Student: The surface this nanobody is to cover is a largely helical patch, with some loop and strand alongside, on an ASCH domain-containing protein from Thermoactinomycetaceae.

The target sequence is: MKQSTRFDEKEYILISLKPQFYELIMAGKKKHEFRNRFPNKKINAFIYVTKPIGAIKALLELDEPIWEPKDLVGHEGVGVQEFIHGQKPGRMALPIKNIHPLKKEVDLTILKNEFNTSAPQSYIYLHKKPELLNYLLSLV

The starting nanobody is: EVKLVESGGGLVQPGGSLRLSCAASGSSIRAFIMGWYRQTPGKQRDLVADITVLGDTDYGDSVKGRFTISRDNTKNTVYLQMNSLKPEDTAVYYCYGRLVIGTEYWGQGTQVTVSS

The two are predicted to dock like this:
Amino acid sequence: MKQSTRFDEKEYILISLKPQFYELIMAGKKKHEFRNRFPNKKINAFIYVTKPIGAIKALLELDEPIWEPKDLVGHEGVGVQEFIHGQKPGRMALPIKNIHPLKKEVDLTILKNEFNTSAPQSYIYLHKKPELLNYLLSLV
Amino acid sequence: EVKLVESGGGLVQPGGSLRLSCAASGSSIRAFIMGWYRQTPGKQRDLVADITVLGDTDYGDSVKGRFTISRDNTKNTVYLQMNSLKPEDTAVYYCYGRLVIGTEYWGQGTQVTVSS
């Protein structure tokens, strides 16, 4: 099955993002996500965009974290210069490789009522929620 | 493990109608692509209809305009409304369900016979 082979060897998480940063990503102005705690590997992240949007809107393919400020020199986008100049010590930079808007957003009511899942405070591994993961993948 | 059980098959005259049901148990069908295949003796199974998670439908060319697939996620059930039946529609009809990651599930089949 072509679809299942494409997705079944990848790690998936659910993370939250404020609407303004989501909009910057979709406009191509924000090319890296910056986190203090995150899996140290390539990750596919479904994005819950916080209120007032309150819905999962996209899947981001994130590359391996960049830890050293020097390794972001010459890159562009929101947050890059702050990372290079150490203004947020201990942060890793997560390159955004691909953006996949969902065919239909998944609001918080569906997430809570149908999948028994709250908006994440950090990140949630979706392999622990296989019905939700399959539902989200069907919308990519 | 998901189990799919078809019902509603039987004998019907040409031009008649039948409604097949596929009741699922073991998991919600909300995340599944659901569908119907049919098989005549000595042939491979042919797609009749499928319906995506979002309700988008696809039909085999020979049944377009006559058959309608639908799903009711609250009843965990998929339906096939078959109108204007022809002798060529005689087959065993199988319900199936498919996940993006994982396996396919198939029912045991229900016989539909269209004959005078």

Tutor: Every structure and outcome here is computed rather than measured, with each effect judged by comparing predicted interfaces. Residues are numbered sequentially along each chain, with no antibody scheme. The starting nanobody is our first working design, and it has no reliable placement on the target.

Student: Does T103W, in the binder's CDR3 loop, raise predicted binding?

Tutor: It doesn't; it lowers it. A small polar threonine becomes a bulky aromatic tryptophan. Neither version settles convincingly on the target, so there are no contacts to explain the drop. Thr103 stays.

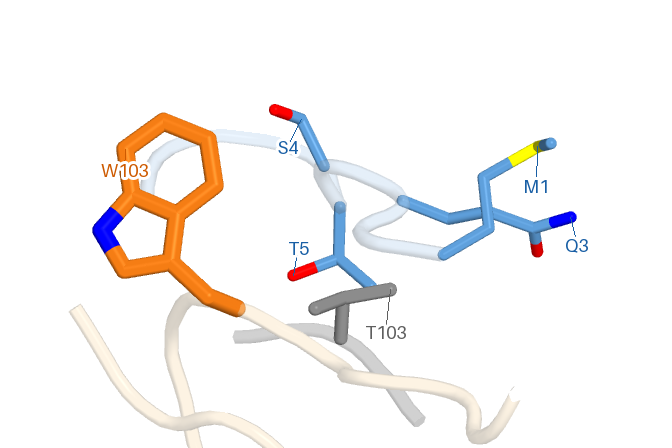
T103W near target Met1, Gln3, Ser4 and Thr5, with the old side chain in gray, the new one in orange and target residues in blue. These views use one predicted model apiece and draw its polar contacts as dashes; the discussion ignores those that don't recur across predictions.

Student: Is L54D, in CDR2, likely to make the binder stickier?

Tutor: No, it is predicted to be less sticky, so we retain Leu54. The docking is uncertain with either residue. Aspartate is charged and costly to pull out of water, so losing a hydrophobic side chain may be the trouble.

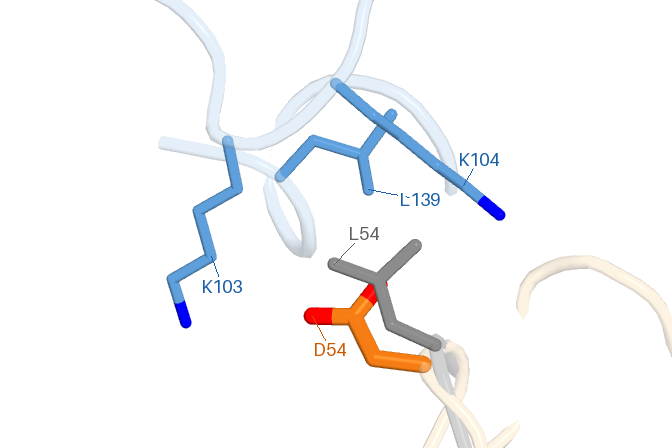
L54D with target Lys103, Lys104 and Leu139.

Student: Is the V53N variant, one position earlier, worse at binding than the working design?

Tutor: Yes, it is predicted to be worse, and Val53 stays. Asparagine puts a polar amide where valine offers only hydrocarbon. That could matter against a nonpolar surface, but neither placement is firm enough to show it.

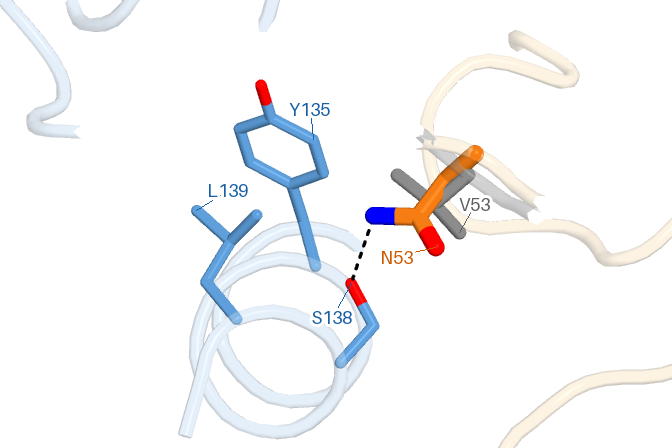
V53N with target Tyr135, Ser138 and Leu139.

Student: Give me a call on S27K in CDR1: keep, cut, or indifferent?

Tutor: Indifferent; computed binding is about flat. Trading a short hydroxyl side chain for a long, positive one leaves the binder's position just as unresolved. We continue with the starting sequence.

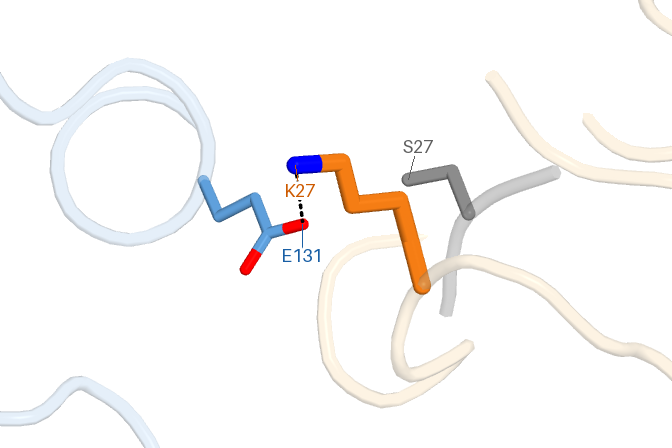
S27K with target Glu131.

Student: How would you sort L54I in CDR2: stronger binder, weaker binder, or no change?

Tutor: A stronger binder, by prediction. The nanobody now takes up a credible position, with its Ile54 resting against target Lys104. Lysine has a hydrocarbon stem beneath its charged tip, which can suit a nonpolar partner. Isoleucine is the same size as leucine but branches closer to the backbone. Since aspartate does worse here, I infer that both hydrophobicity and shape matter. L54I enters the working design.

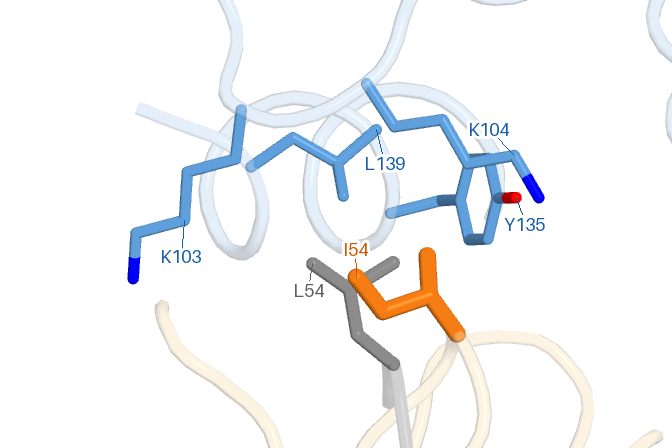
L54I with target Lys103, Lys104, Tyr135 and Leu139.

Student: A colleague thinks V53R binds more poorly than this new working design. Is that true?

Tutor: Yes, the prediction agrees, and by a wide margin. The binder's Val53 nestles against target Tyr135 and Ser138, whereas with arginine the binder has no dependable placement. Both asparagine and arginine fare badly, which suggests that this stretch of helix prefers a compact, nonpolar partner. We keep valine.

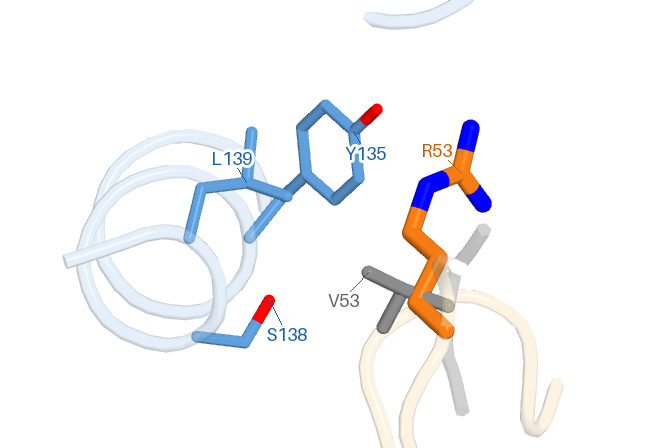
V53R with target Tyr135, Ser138 and Leu139.

Student: Tell me whether G102E, in CDR3, raises binding.

Tutor: It doesn't; predicted binding falls sharply. The binder's Gly102 has no lasting contact with the target, yet glutamate there leaves the whole complex uncertain. No lost contact of the glycine explains this. Perhaps the loop needs a backbone shape that glycine allows, or has no room for a charged side chain. Gly102 remains.

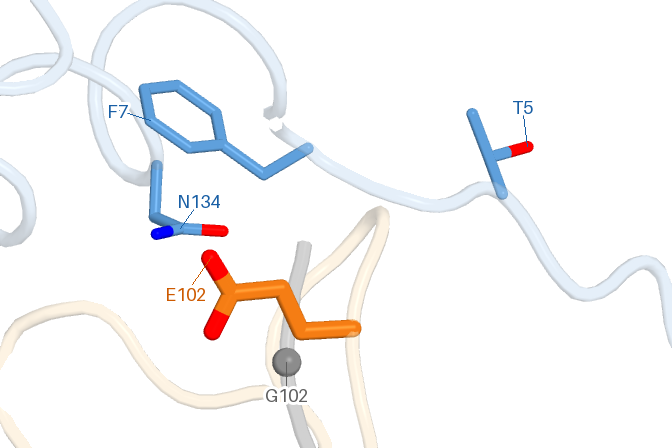
G102E with target Thr5, Phe7 and Asn134.

Student: Would T103V, next along the loop, be likely to make the binder stickier?

Tutor: No, expect it to be less sticky. The binder's Thr103 doesn't consistently touch the target, and with valine the docking becomes doubtful. The two residues are nearly the same shape, with a methyl replacing a hydroxyl, and the contacts offer no reason for the difference. The mutation is dropped.

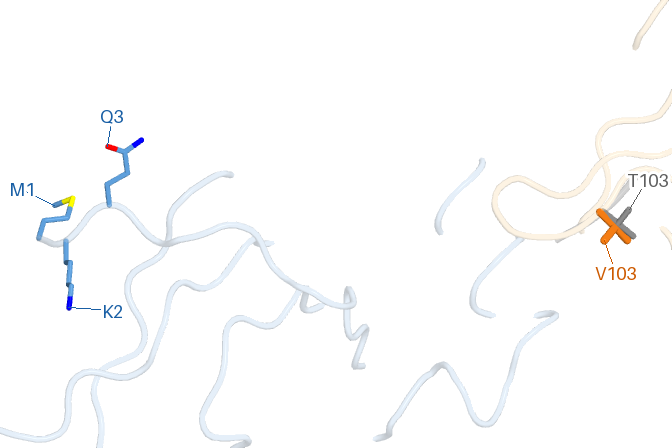
T103V with target Met1, Lys2 and Gln3.

Student: Is L99H, also in CDR3, worse at binding than the working design?

Tutor: Yes, far worse in the prediction. The binder's Leu99 lies against target Asn134, a helix residue, and with histidine no convincing arrangement emerges. A polar ring might look like a natural partner for asparagine, but hydrogen bonds need precise geometry, and leucine may simply fit the space better. Leu99 stays.

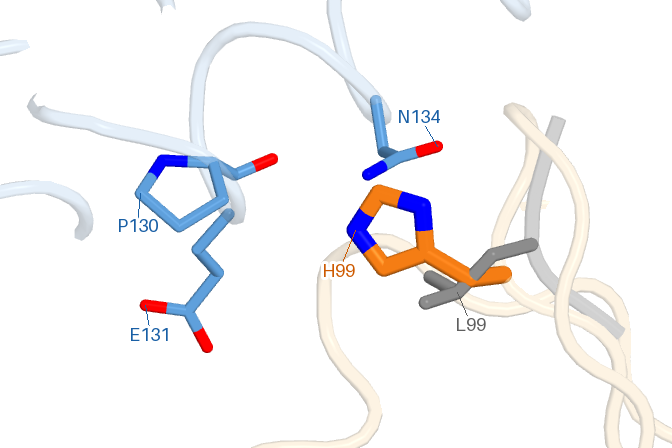
The L99H variant laid onto the earlier design's pose, with target Pro130, Glu131 and Asn134.

Student: What is your call on R30K in CDR1: keep, cut, or indifferent?

Tutor: Keep; modelled binding improves. The binder's Arg30 leans on target Glu114 and Phe115 and forms a salt bridge with Glu114. Lys30 preserves that bridge and the Phe115 contact, donates a hydrogen bond to the backbone of Glu114, and reaches target Glu131 through both packing and a salt bridge. Lysine's smaller charged tip may fit between these acidic residues better than arginine's broad, flat one.

Elsewhere, binder Val53 and Ile54 gain contact with target Leu139, while binder Ile101 parts from target Asp8, so some of the benefit could come from a wider adjustment. The working design now carries L54I and R30K.

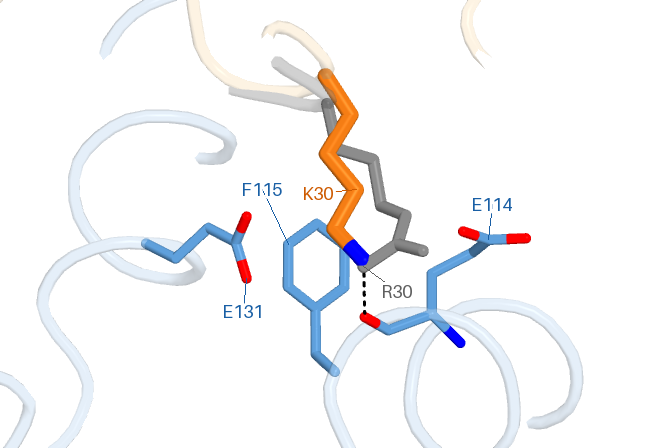
R30K with target Glu114, Phe115 and Glu131.

Student: Which bin does D56E, in CDR2, go in: stronger, weaker, or no change?

Tutor: Essentially no change in predicted binding. The binder's Asp56 has no regular partner on the target, while the longer Glu56 reaches target Lys103 to form a salt bridge. Such a pair may earn only about what it costs to shed water and restrain flexible side chains, so a new contact need not be a gain. We stay with Asp56.

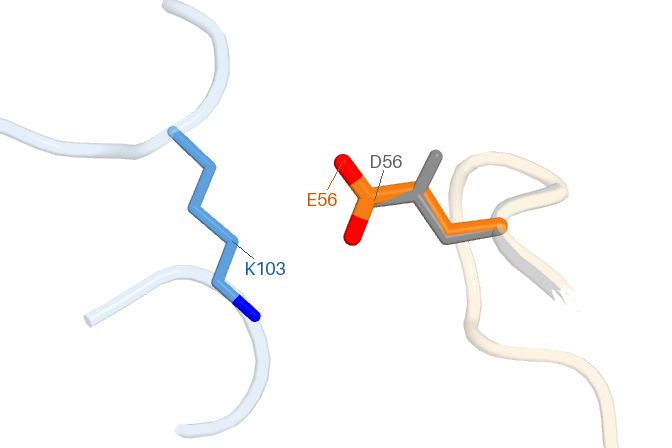
D56E with target Lys103, the old binder laid onto the new pose.

Student: My colleague expects L99V to bind more poorly than the working design. What is your opinion?

Tutor: The prediction sides with your colleague. Val99 still touches target Asn134, as leucine does, but over in CDR2 the binder's Val53 loses its contact with target Leu139. The shorter side chain may change how the nanobody sits, with consequences in another loop. Leucine is retained.

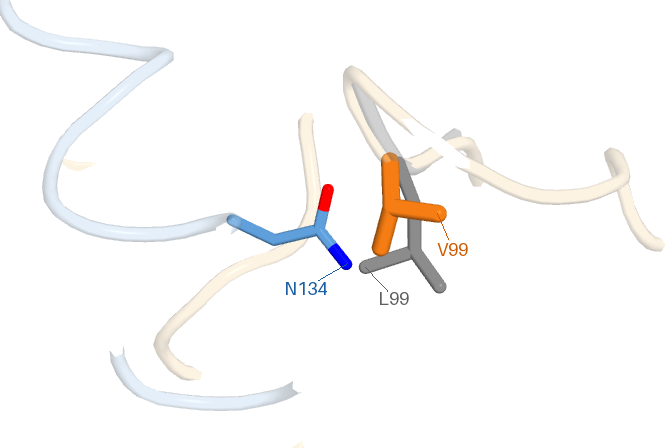
L99V with target Asn134.

Student: Does A31I, in CDR1, raise binding?

Tutor: It doesn't; it greatly lowers computed binding. The binder's Ala31 tucks against target Glu131, Asn134 and Tyr135, and with isoleucine the nanobody no longer finds a clear seat. Those target residues span about one helical turn, which probably leaves room for a methyl group and little more. Ala31 stays.

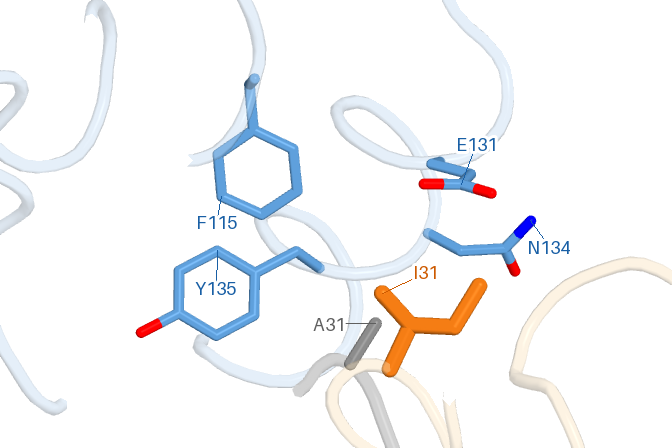
A31I with target Phe115, Glu131, Asn134 and Tyr135.

Student: Is L99F likely to make the binder stickier toward the target?

Tutor: No, it is modelled as less sticky. Phe99 keeps leucine's contact with target Asn134 and also meets target Glu131. Binder Ser27 gains a hydrogen bond to that glutamate, and binder Ile54 picks up target Lys103. Meanwhile, binder Lys30 shifts its packing from target Glu131 to Glu114. The larger ring may disturb the fit around Glu131 by more than the new contacts repay, so we keep Leu99.

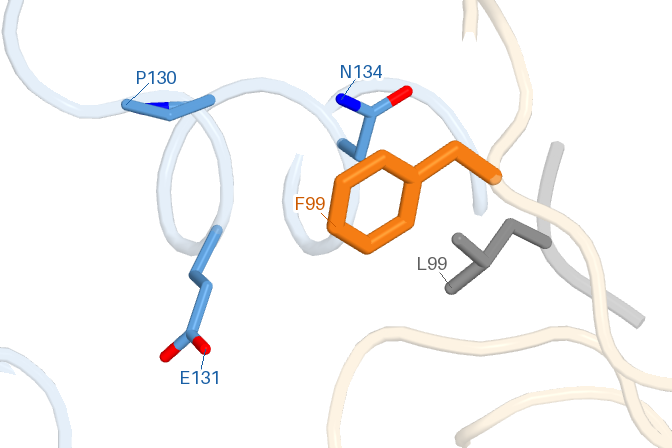
L99F with target Pro130, Glu131 and Asn134.

Student: Is the T103G variant worse at binding than the working design?

Tutor: No, it is predicted to be better. Neither threonine nor glycine at this CDR3 position stays in touch with the target, so direct contacts don't account for it. Tryptophan and valine each do worse than threonine, so my inference is that the loop benefits from less bulk or more backbone freedom. T103G joins L54I and R30K in the working design.

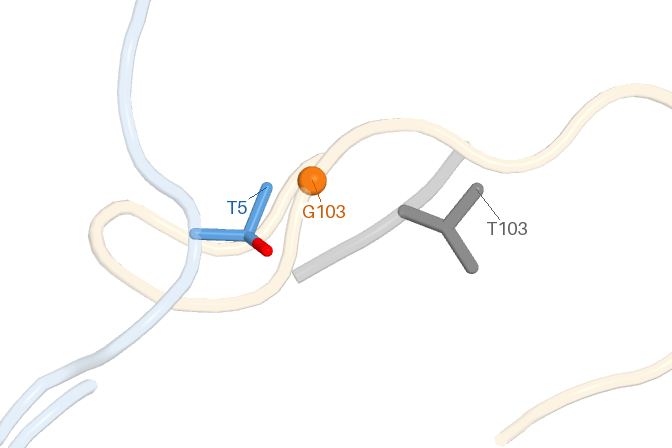
T103G with target Thr5.

Student: And L99G: keep, cut, or indifferent?

Tutor: Cut; predicted binding worsens severely. Glycine removes the side chain that meets target Asn134, and the binder's placement becomes unreliable. Taken with histidine, valine and phenylalanine, this suggests that the position needs leucine's particular size, shape and nonpolar character.

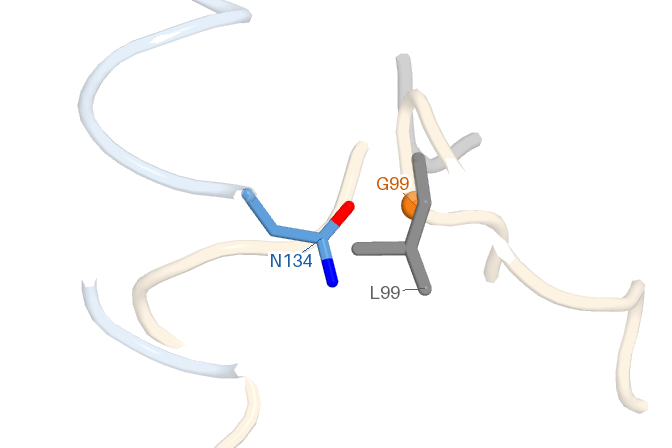
L99G with target Asn134.

Student: Sort S27E, in CDR1, for me: stronger binder, weaker binder, or no change?

Tutor: No appreciable change in the prediction. Neither Ser27 nor Glu27 holds a persistent contact with the target. Lysine is also about neutral here, so the position seems to lie outside the main interface and tolerate either charge. Ser27 stays.

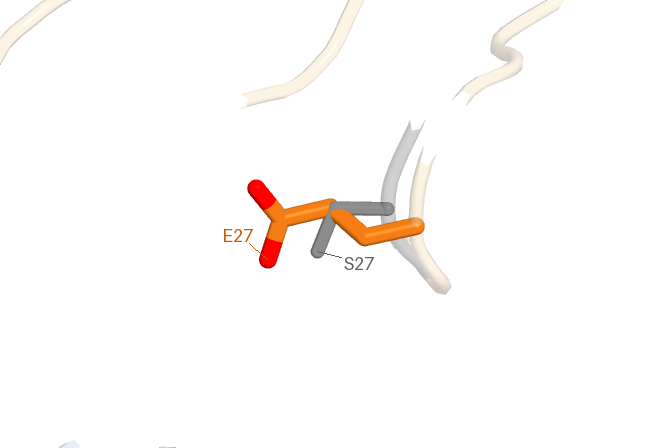
S27E, with no target residue close enough to be drawn.

Student: Which design comes out best overall?

Tutor: The one carrying R30K, L54I and T103G. Its predicted binding is far better than that of the starting nanobody, although confidence in its interface is only moderate.

Its sequence is: EVKLVESGGGLVQPGGSLRLSCAASGSSIKAFIMGWYRQTPGKQRDLVADITVIGDTDYGDSVKGRFTISRDNTKNTVYLQMNSLKPEDTAVYYCYGRLVIGGEYWGQGTQVTVSS

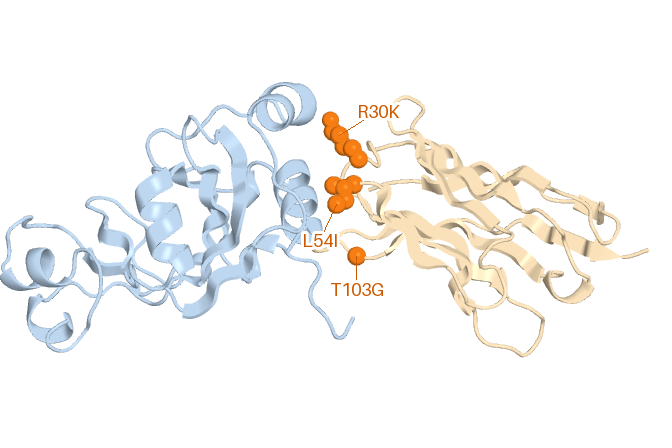
The whole final complex, with the target in pale blue, the binder in pale orange and the side chains that differ from the start as orange spheres.

Student: So what does this target want from a binder?

Tutor: The predictions favor closely fitted nonpolar side chains along its helices, with a positive charge beside its glutamates. In CDR1, that means Lys30, which pairs with target Glu114, hydrogen-bonds to its backbone and lies against Phe115 and Glu131. It also means a small Ala31 against target Glu131, Asn134 and Tyr135.

In CDR2, they favor branched hydrophobic residues: Val53 on target Tyr135, Ser138 and Leu139, and Ile54 on target Lys104 and Leu139.

In CDR3, Leu99 meets target Asn134, which also forms hydrogen bonds with the backbone of binder Val100 and Ile101. Val100 covers target Leu137 and Ser138, and Ile101 covers target Phe7 and Leu137, though no variant tests either position. Glycine is favored at binder positions 102 and 103, possibly for the loop's shape.

The predictions argue against polar or charged replacements at binder positions 53 and 54, extra bulk at 31, and exchanging Leu99 for something smaller, aromatic or more polar. They give little reason to add charge at 27 or extend the reach of 56. On this surface, a good fit appears to matter more than additional contacts.